# A minibinder for a head-tail adaptor protein from Mycobacteriales

The target is a head-tail adaptor protein from Mycobacteriales; the sequence shown may be one domain of it.

Target sequence: MPRLLLRDSVTLKIGGGRDENDDPIPTQNVPVRAAVIPISGTEQAQRGRSTSLTTYRLVVADARIEQVTTVIWRTKTYTLEGLPMPYRVGGRHHHYEVLMSLGQG

Starting binder, 68 residues: SNNPEDWNPEDELLFQLAVRRTAFRSTLEMMEEARGDPEAFERKERKADELFREMLMIIRLIERVRAQ

Predicted structure:
């Protein structure tokens, strides 16, 4: 009976970069269910002083969010600000929240 | 859980609720920021009302699932 679905999905870019031998690690693009929520102008101003990058609050359940620094949403690449914050329900981990900003991607 | 495929129905509803609660708080902040723009304020107020009704519906669904 869930008529209340997540409105967005984001793509996690897992892998990439280089391994310990300086060899490329293949990138996997993994779509996950998510919500993308605008932050207030006051919060955005507190984070930027001269130029505010477009910033959203990302809510995801998939723990692989801890493995990435960038996500793709609506064809644009965003950089995560810091580590995803875990939230617990009933003593177990349930979902993550993290800010993401539009970057050069 | 960390894997939505392992979620029971309550886990899904709790996620949907967390999304709306977060969006609701952000919308209230934007509403306060829009005090000088009546059109923007009314748009945010309608969005906040919508989110609040959705949260109440989700809470009732959670209670229903817990009673089973």
């Amino acid at each position: 009976m869930p008529r209340l679905l997540l409105r967005d999905s984001v793509t996690l870019k897992i892998g990439g970069g280089r391994d310990e031998n300086d060899d490329p690690i293949p990138t996997q693009n993994v779509p996950v269910r998510a919500a993308v929520i605008p932050i207030s102008g006051t919060e955005q101003a507190q984070r930027g002083r001269s130029t505010s990058l477009t910033t959203y609050r990302l809510v995801v359940a998939d723990a692989r969010i801890e493995q990435v620094t960038t996500v793709i949403w609506r064809t644009k690449t965003y950089t995560l600000e810091g580590l995803p914050m875990p939230y617990r329900v009933g003593g177990r981990h349930h979902h993550y929240e993290v800010l993401m900003s539009l970057g050069q991607g | 859980s960390n894997n939505p495929e392992d979620w029971n129905p309550e886990d899904e509803l709790l996620f949907q609720l967390a999304v709306r609660r977060t969006a609701f708080r952000s919308t209230l902040e934007m509403m306060e920021e829009a005090r000088g723009d009546p059109e923007a304020f009314e748009r945010k107020e309608r969005k906040a009302d919508e989110l609040f009704r959705e949260m109440l519906m989700i809470i009732r669904l959670i209670e229903r699932v817990r009673a089973q």

Every structure, contact and binding outcome below is computed from models, not measured in a laboratory.

Step 1. The first parent is the starting design, and the swap is Phe15→Leu. Phe15 sits in the binder's first helix, where its ring packs against target residues Leu6, Val59, Val60, Ala61, His94 and His95. The variant scores far below the parent in the prediction, so the parent stays. The model gives no trustworthy placement for Leu15, so its contacts can't be read. A likely reason is that leucine, smaller and not aromatic, fills this broad site less well.

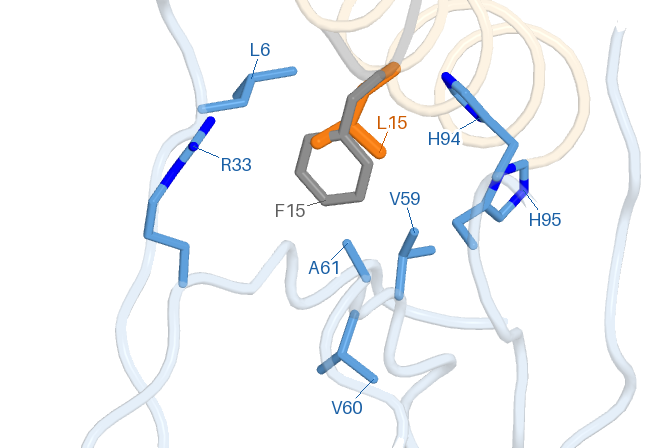
Close-up of Phe15→Leu, with the old side chain in gray, the new one in orange and target residues Leu6, Arg33, Val59, Val60, Ala61, His94 and His95 in blue. Dashes in these pictures mark polar contacts in a single prediction; only those that persist from model to model count as bonds in the text.

Step 2. Three swaps come together: Glu29→Ile and Glu33→Gln in the first helix, and Glu54→Lys in the second. In the parent, Glu29 hydrogen-bonds to target Ser40 but lies near the like-charged Glu43. Glu33 hydrogen-bonds to target Gly41 and Thr42, and Glu54 forms a salt bridge with target Arg7. The trio comes out behind in the prediction, and the parent is kept. The new side chains have no reliable modelled position. All three swaps remove a negative charge, and Lys54 would put a positive one near Arg7, which may contribute; nothing here separates their effects.

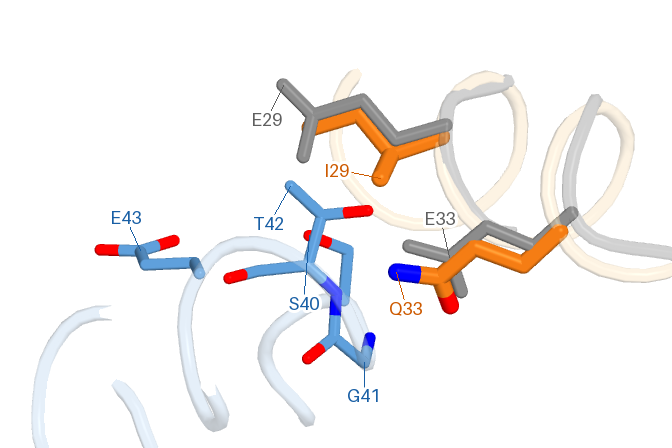
Close-up of Glu33→Gln and Glu29→Ile, with the variant laid onto the earlier design's pose, near target residues Ser40, Gly41, Thr42 and Glu43.

Step 3. The swap is Asp11→Thr, near the start of the first helix. Asp11 makes a salt bridge with target Arg92, and its backbone hydrogen-bonds to target His94. The change is predicted to destabilize the complex strongly, and the parent carries on unchanged. Thr11 can't be placed with confidence. Threonine has no charge, so the loss of the salt bridge to Arg92 is a plausible cause.

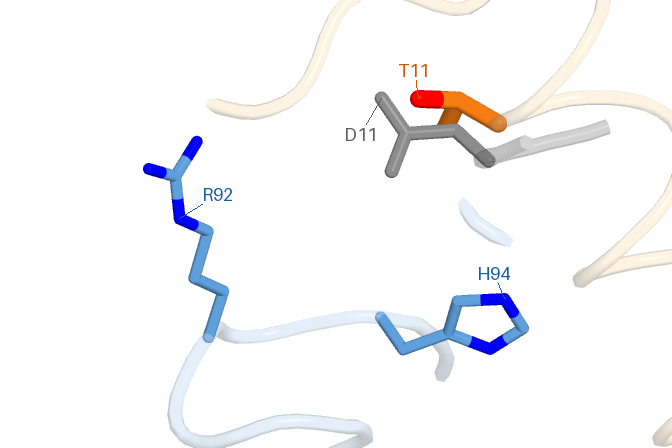
Close-up of Asp11→Thr, near target residues Arg92 and His94.

Step 4. The swap is Gln16→Phe, in the first helix beside Phe15. Gln16 packs along target Leu4, Leu5 and Leu6. The variant ranks far lower than the parent in the prediction and is dropped. Phenylalanine might seem at home among leucines, but the model offers no dependable pose to show what it does. Its bulk may be a poor fit here, though the contacts can't confirm that.

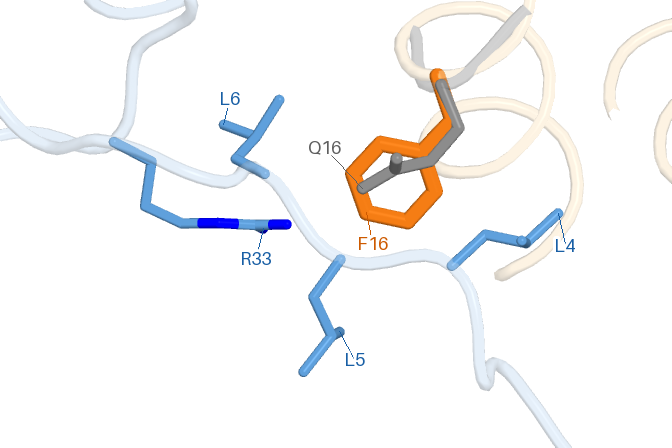
Close-up of Gln16→Phe, with the variant laid onto the earlier design's pose, near target residues Leu4, Leu5, Leu6 and Arg33.

Step 5. The swap is Arg64→Val, late in the second helix. Arg64 has no lasting contact with the target. The predicted outcome is essentially level with the parent, which remains in place. Val64 makes no lasting contact either, so there is probably little at this position for the target to notice.

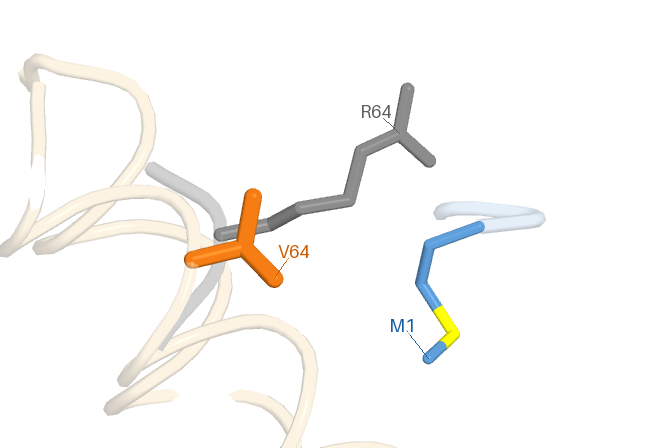
Close-up of Arg64→Val, near target residue Met1.

Step 6. The swap is Ala18→Tyr, in the middle of the first helix. Ala18 only grazes target His95. With tyrosine here the design scores below the parent in the prediction, and the parent is retained. No firm position emerges for Tyr18. Tyrosine is far larger than alanine, and the likely trouble is a lack of room for it.

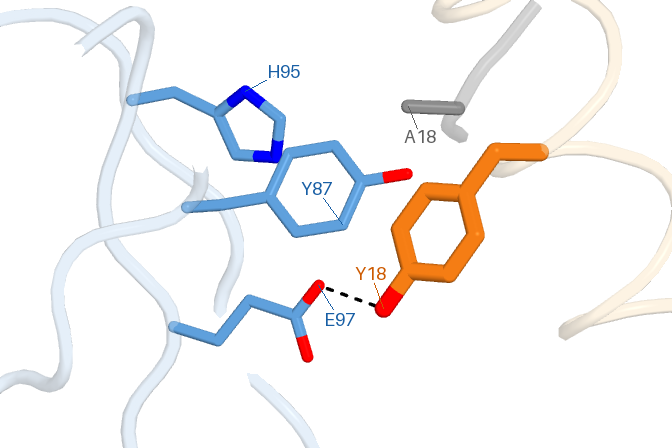
Close-up of Ala18→Tyr, near target residues Tyr87, His95 and Glu97.

Step 7. The swap is Val19→Ile, one residue further along the same helix. Val19 packs against target Ala35 and Val59. The prediction shows no real change, and the parent stays. Ile19 still packs against Ala35 but no longer registers against Val59. The two side chains are both nonpolar and close in size, which probably explains the near tie.

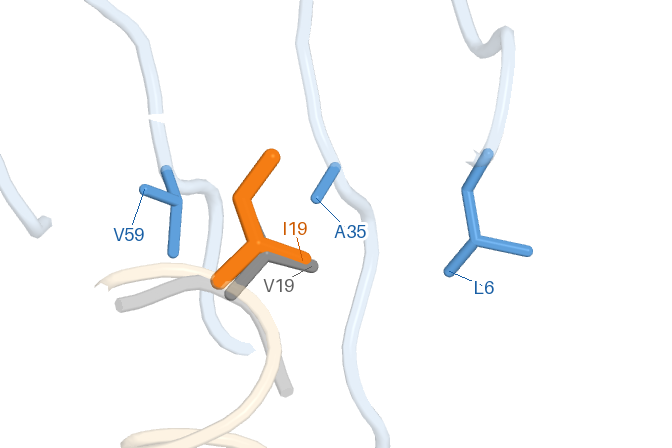
Close-up of Val19→Ile, near target residues Leu6, Ala35 and Val59.

Step 8. The swap is Arg64→Gln, returning to the second-helix position of step 5. As before, the arginine has no lasting contact with the target. The variant is predicted to perform about as well as the parent, so nothing is carried forward. Gln64 also stays clear of the target. Neither a nonpolar nor a neutral polar side chain shifts the prediction, which suggests that this position lies outside the working interface.

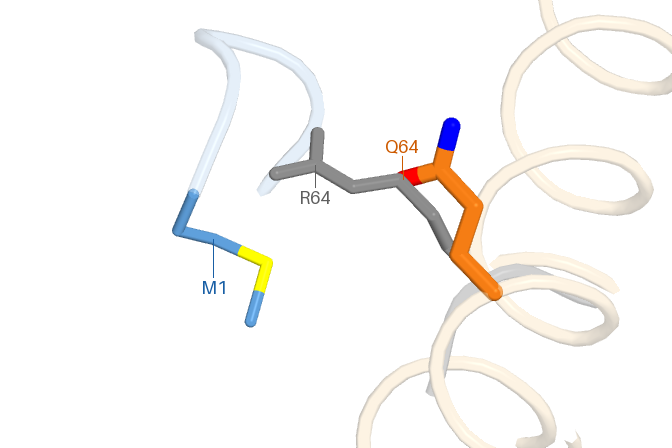
Close-up of Arg64→Gln, near target residue Met1.

Step 9. The swap is Thr22→Val, in the first helix. Thr22 packs against target Ile37 and Arg57 and hydrogen-bonds to target Glu97. The variant comes out ahead in the prediction and becomes the new parent. Val22 gives up the hydrogen bond but keeps both packing contacts and adds one with Val59. The likely reason is that a nonpolar side chain suits neighbors such as Ile37 and Val59 better than a polar one.

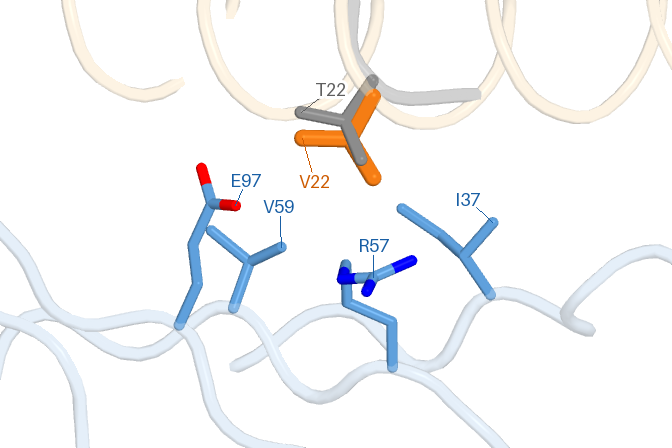
Close-up of Thr22→Val, near target residues Ile37, Arg57, Val59 and Glu97.

Step 10. Three swaps are combined: Glu12→Arg and Phe15→Tyr in the first helix, with Met57→Val in the second. Glu12 forms a salt bridge with target Arg33, Phe15 packs against Val59, Val60, Ala61, His94 and His95, and Met57 packs against Leu4. The combination is a predicted loss, and the parent from step 9 stands. The binder takes a different pose, in which none of the three new residues holds a lasting contact. Arg12 would set a positive charge against Arg33, a plausible contributor, but the three effects can't be told apart.

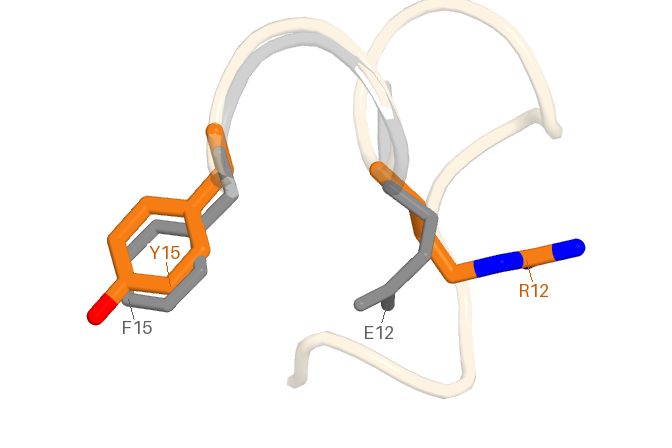
Close-up of Phe15→Tyr and Glu12→Arg, with the old binder laid onto the new pose; no target residue is close enough to be drawn.

Step 11. The swap is Met30→Phe, toward the end of the first helix. Met30 packs against target Pro38 and Ser40. The variant ranks higher than the parent in the prediction and takes its place. Phe30 keeps those contacts and adds Ile39. Elsewhere, Phe15 gains packing on Arg33 and Asp11 on His94, while Gln16 and Arg20 lose hydrogen bonds to the backbone of the target's Leu6 and Leu4. A flat aromatic ring probably covers this proline-containing loop well.

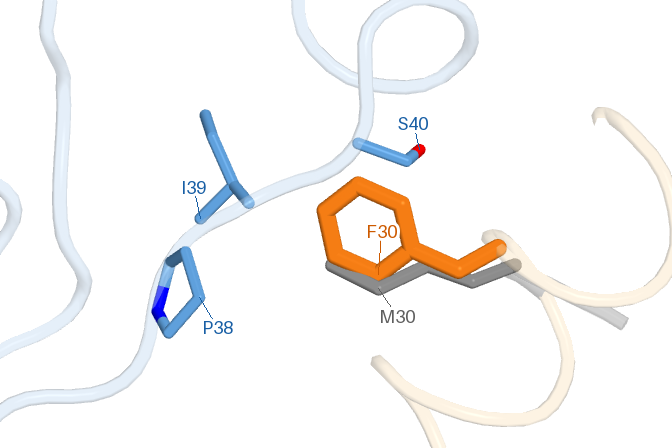
Close-up of Met30→Phe, near target residues Pro38, Ile39 and Ser40.

Step 12. The swap is Val22→Leu, at the position changed in step 9. Val22 packs against target Ile37, Arg57 and Val59. The variant is predicted to fall far behind the parent, which is kept. Leu22 still packs against Ile37 and Arg57, trades Val59 for Glu97, and Ala18 loses its contact with His95. These modest changes don't fully account for so large a drop; leucine's extra size may fit poorly.

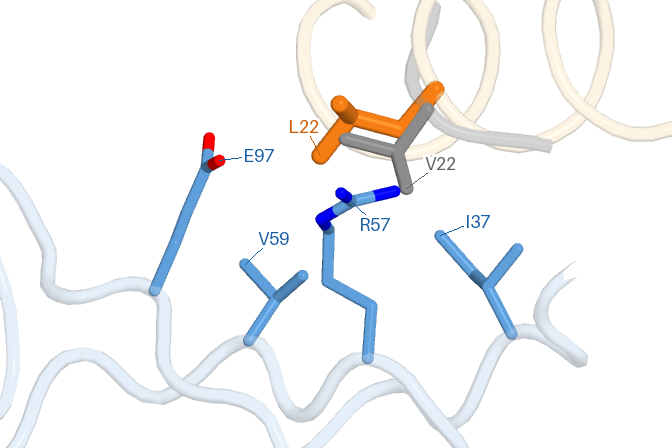
Close-up of Val22→Leu, near target residues Ile37, Arg57, Val59 and Glu97.

Step 13. The swap is Glu33→Asp, near the end of the first helix. Glu33 packs against target Ser40 and hydrogen-bonds to Thr42 and to the backbone of Gly41 and Thr42. In the prediction the variant and the parent are nearly indistinguishable, so the parent remains. Asp33 keeps all of the hydrogen bonds but loses the packing on Ser40. Aspartate carries the same acidic group on a shorter side chain, which likely explains the small effect.

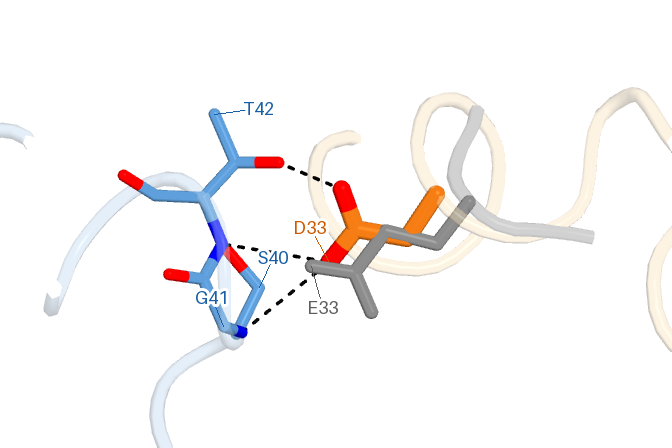
Close-up of Glu33→Asp, near target residues Ser40, Gly41 and Thr42.

Step 14. The swap is Asp11→Tyr, at the position tried in step 3. Asp11 has its salt bridge with target Arg92, its backbone hydrogen bond to His94 and some packing on His94. The result is a large predicted loss, and the parent is retained. Tyr11 still packs on His94 and hydrogen-bonds to that residue's backbone, but the salt bridge is gone, and Trp7 no longer packs on His94. As with threonine, the missing negative charge is the likeliest cause.

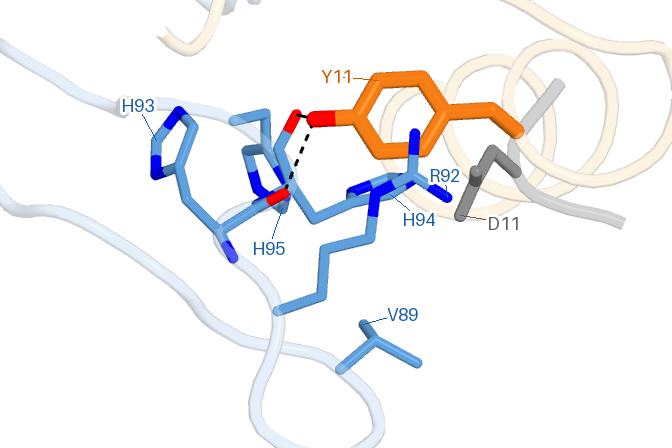
Close-up of Asp11→Tyr, near target residues Val89, Arg92, His93, His94 and His95.

Step 15. The swap is Arg20→Thr, in the first helix. Arg20 makes only glancing contact with target Leu4 and Leu5. The predicted outcome hardly moves, and the parent stays. Thr20 has no lasting contact with the target. With so little interaction to begin with, there is probably little to lose.

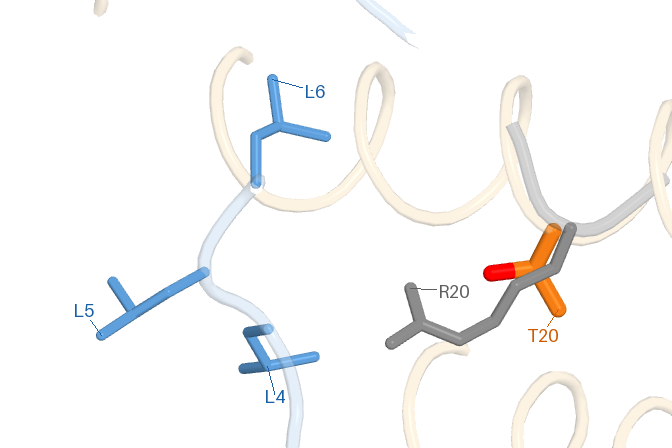
Close-up of Arg20→Thr, near target residues Leu4, Leu5 and Leu6.

Step 16. The swap is Asn2→Gly, in the loop before the first helix. Asn2 hydrogen-bonds to the backbone of target His93. The variant lands level with the parent in the prediction and isn't carried forward. Gly2 has no side chain to replace that bond and merely brushes the target between Ala61 and His94. The hydrogen bond therefore seems to add little to the prediction.

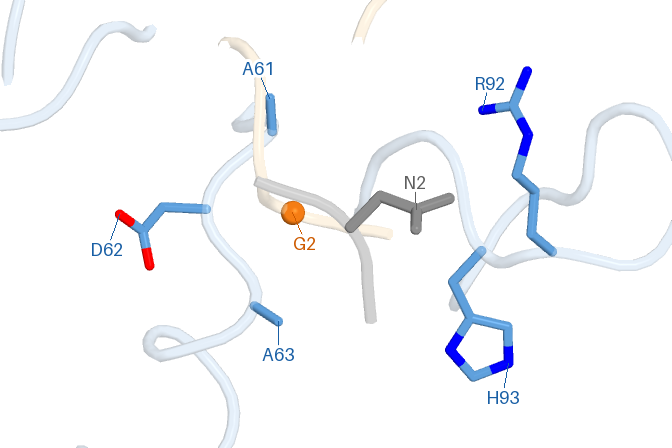
Close-up of Asn2→Gly, near target residues Ala61, Asp62, Ala63, Arg92 and His93.

Step 17. Three loop swaps come together: Asn2→Gly, Asn3→Leu and Trp7→Phe. Asn2 has its hydrogen bond to the backbone of target His93, Asn3 has no lasting contact, and Trp7 packs against target Ala61 and His94. The set ranks far lower than the parent in the prediction, and the parent is kept. The pose changes, and none of the three new residues holds the target. Asn2→Gly alone is neutral in step 16, so the loss probably involves one or both of the other swaps.

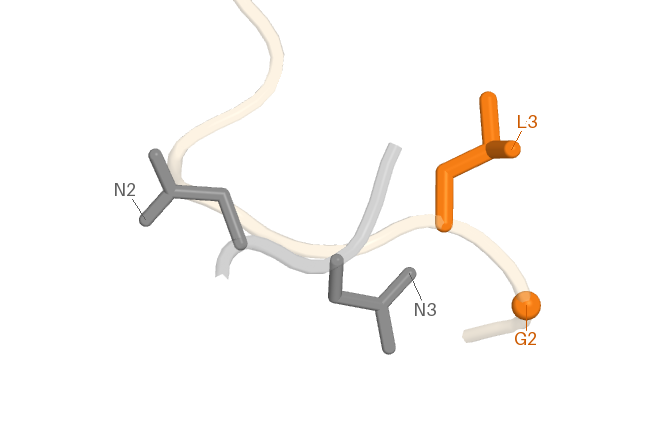
Close-up of Asn2→Gly and Asn3→Leu, with the old binder laid onto the new pose; no target residue is close enough to be drawn.

Step 18. Three swaps are combined: Asn2→Gly and Asp6→Gly in the loop, and Gln16→Asp in the first helix. Asn2 hydrogen-bonds to the backbone of target His93, Asp6 has no lasting contact, and Gln16 packs against target Leu4. The combination is predicted to stabilize the complex and becomes the new parent. The pose shifts: Asp16 forms a salt bridge with target Arg33, and the unchanged Asn3 gains a hydrogen bond to the same arginine. The new pairing of opposite charges may well help, but Asp6→Gly and Gln16→Asp are never tested apart.

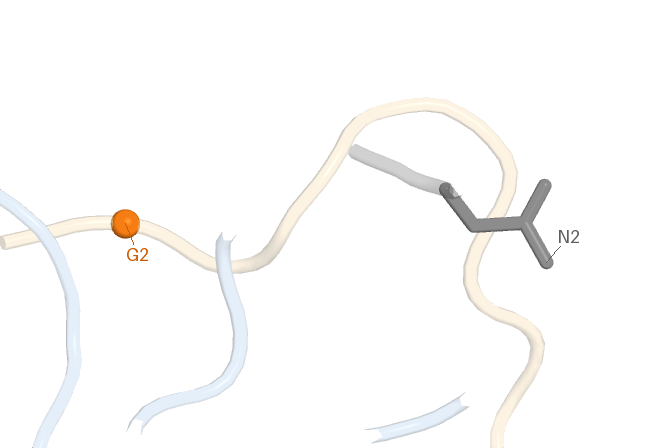
Close-up of Asn2→Gly, with the old binder laid onto the new pose; no target residue is close enough to be drawn.

Step 19. The swap is Trp7→Phe, now on its own. Trp7 packs against target Ala61 and His94. The variant scores far below the parent in the prediction, and the parent from step 18 stays. Phe7 has no lasting contact. Also lost are Asn3's hydrogen bond to Arg33, Pro4's packing on Ala61 and Asp11's backbone hydrogen bond to His94. Phenylalanine is aromatic too, but smaller, so tryptophan's size probably matters here.

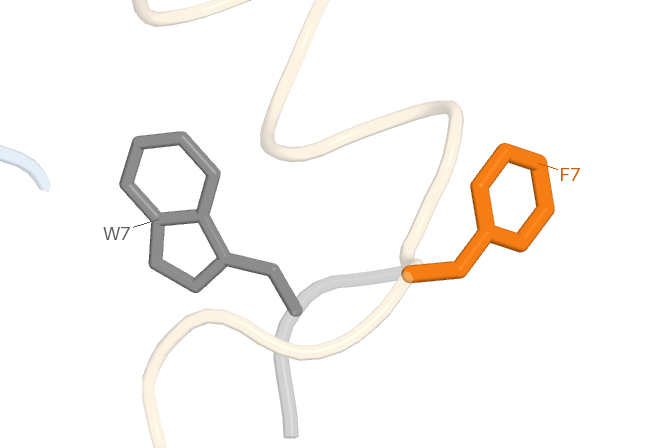
Close-up of Trp7→Phe, with the old binder laid onto the new pose; no target residue is close enough to be drawn.

The best design overall is the one from step 18, predicted to be far better than the starting binder. It carries five swaps: Asn2→Gly, Asp6→Gly, Gln16→Asp, Thr22→Val and Met30→Phe.

Final binder: SGNPEGWNPEDELLFDLAVRRVAFRSTLEFMEEARGDPEAFERKERKADELFREMLMIIRLIERVRAQ

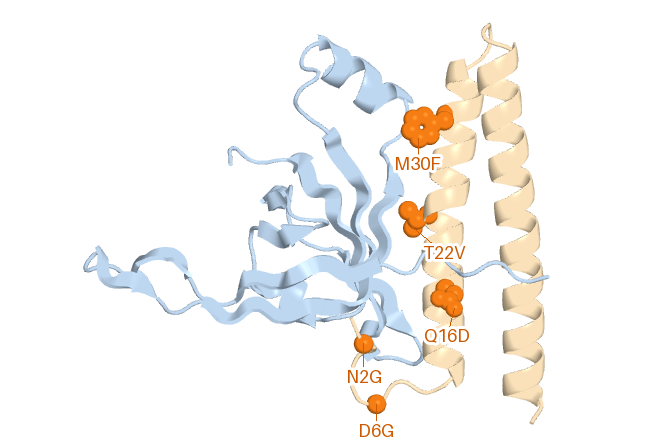
The whole final complex, with the target in pale blue, the binder in pale orange and the side chains that differ from the start as orange spheres.

What this target wants from a binder, as far as the predictions go, is one helix and the loop before it, with large aromatic, small nonpolar and acidic side chains each in their own place.

The aromatic positions are 7, 15 and 30. Tryptophan is favored at 7, against target Ala61 and His94, and even phenylalanine is a poor substitute. Phenylalanine is favored over leucine at 15, where it reaches from Val59 to His95; tyrosine there was tried only alongside other swaps, so its own effect is unknown. At 30, phenylalanine is favored over methionine against Pro38, Ile39 and Ser40.

Between these, the predictions favor compact nonpolar residues. Valine at 22 does better than threonine or leucine, so both polarity and size count. Position 19 accepts valine or isoleucine, and alanine at 18 is favored over tyrosine.

Acidic residues suit the target's arginines. Aspartate at 11, facing Arg92, is the clearest case, since threonine and tyrosine both bring large predicted losses. Glu12 and Asp16 both pair with Arg33 in the final model, although the evidence for each comes only from combined swaps. At 33, glutamate and aspartate do equally well, both holding Gly41 and Thr42.

What to avoid is bulk at 16, 18 and 22, where phenylalanine, tyrosine and leucine respectively are predicted to cost binding, and the loss of the acid at 11. Effort is probably better spent away from positions 2, 20 and 64, where single swaps leave the prediction almost unchanged.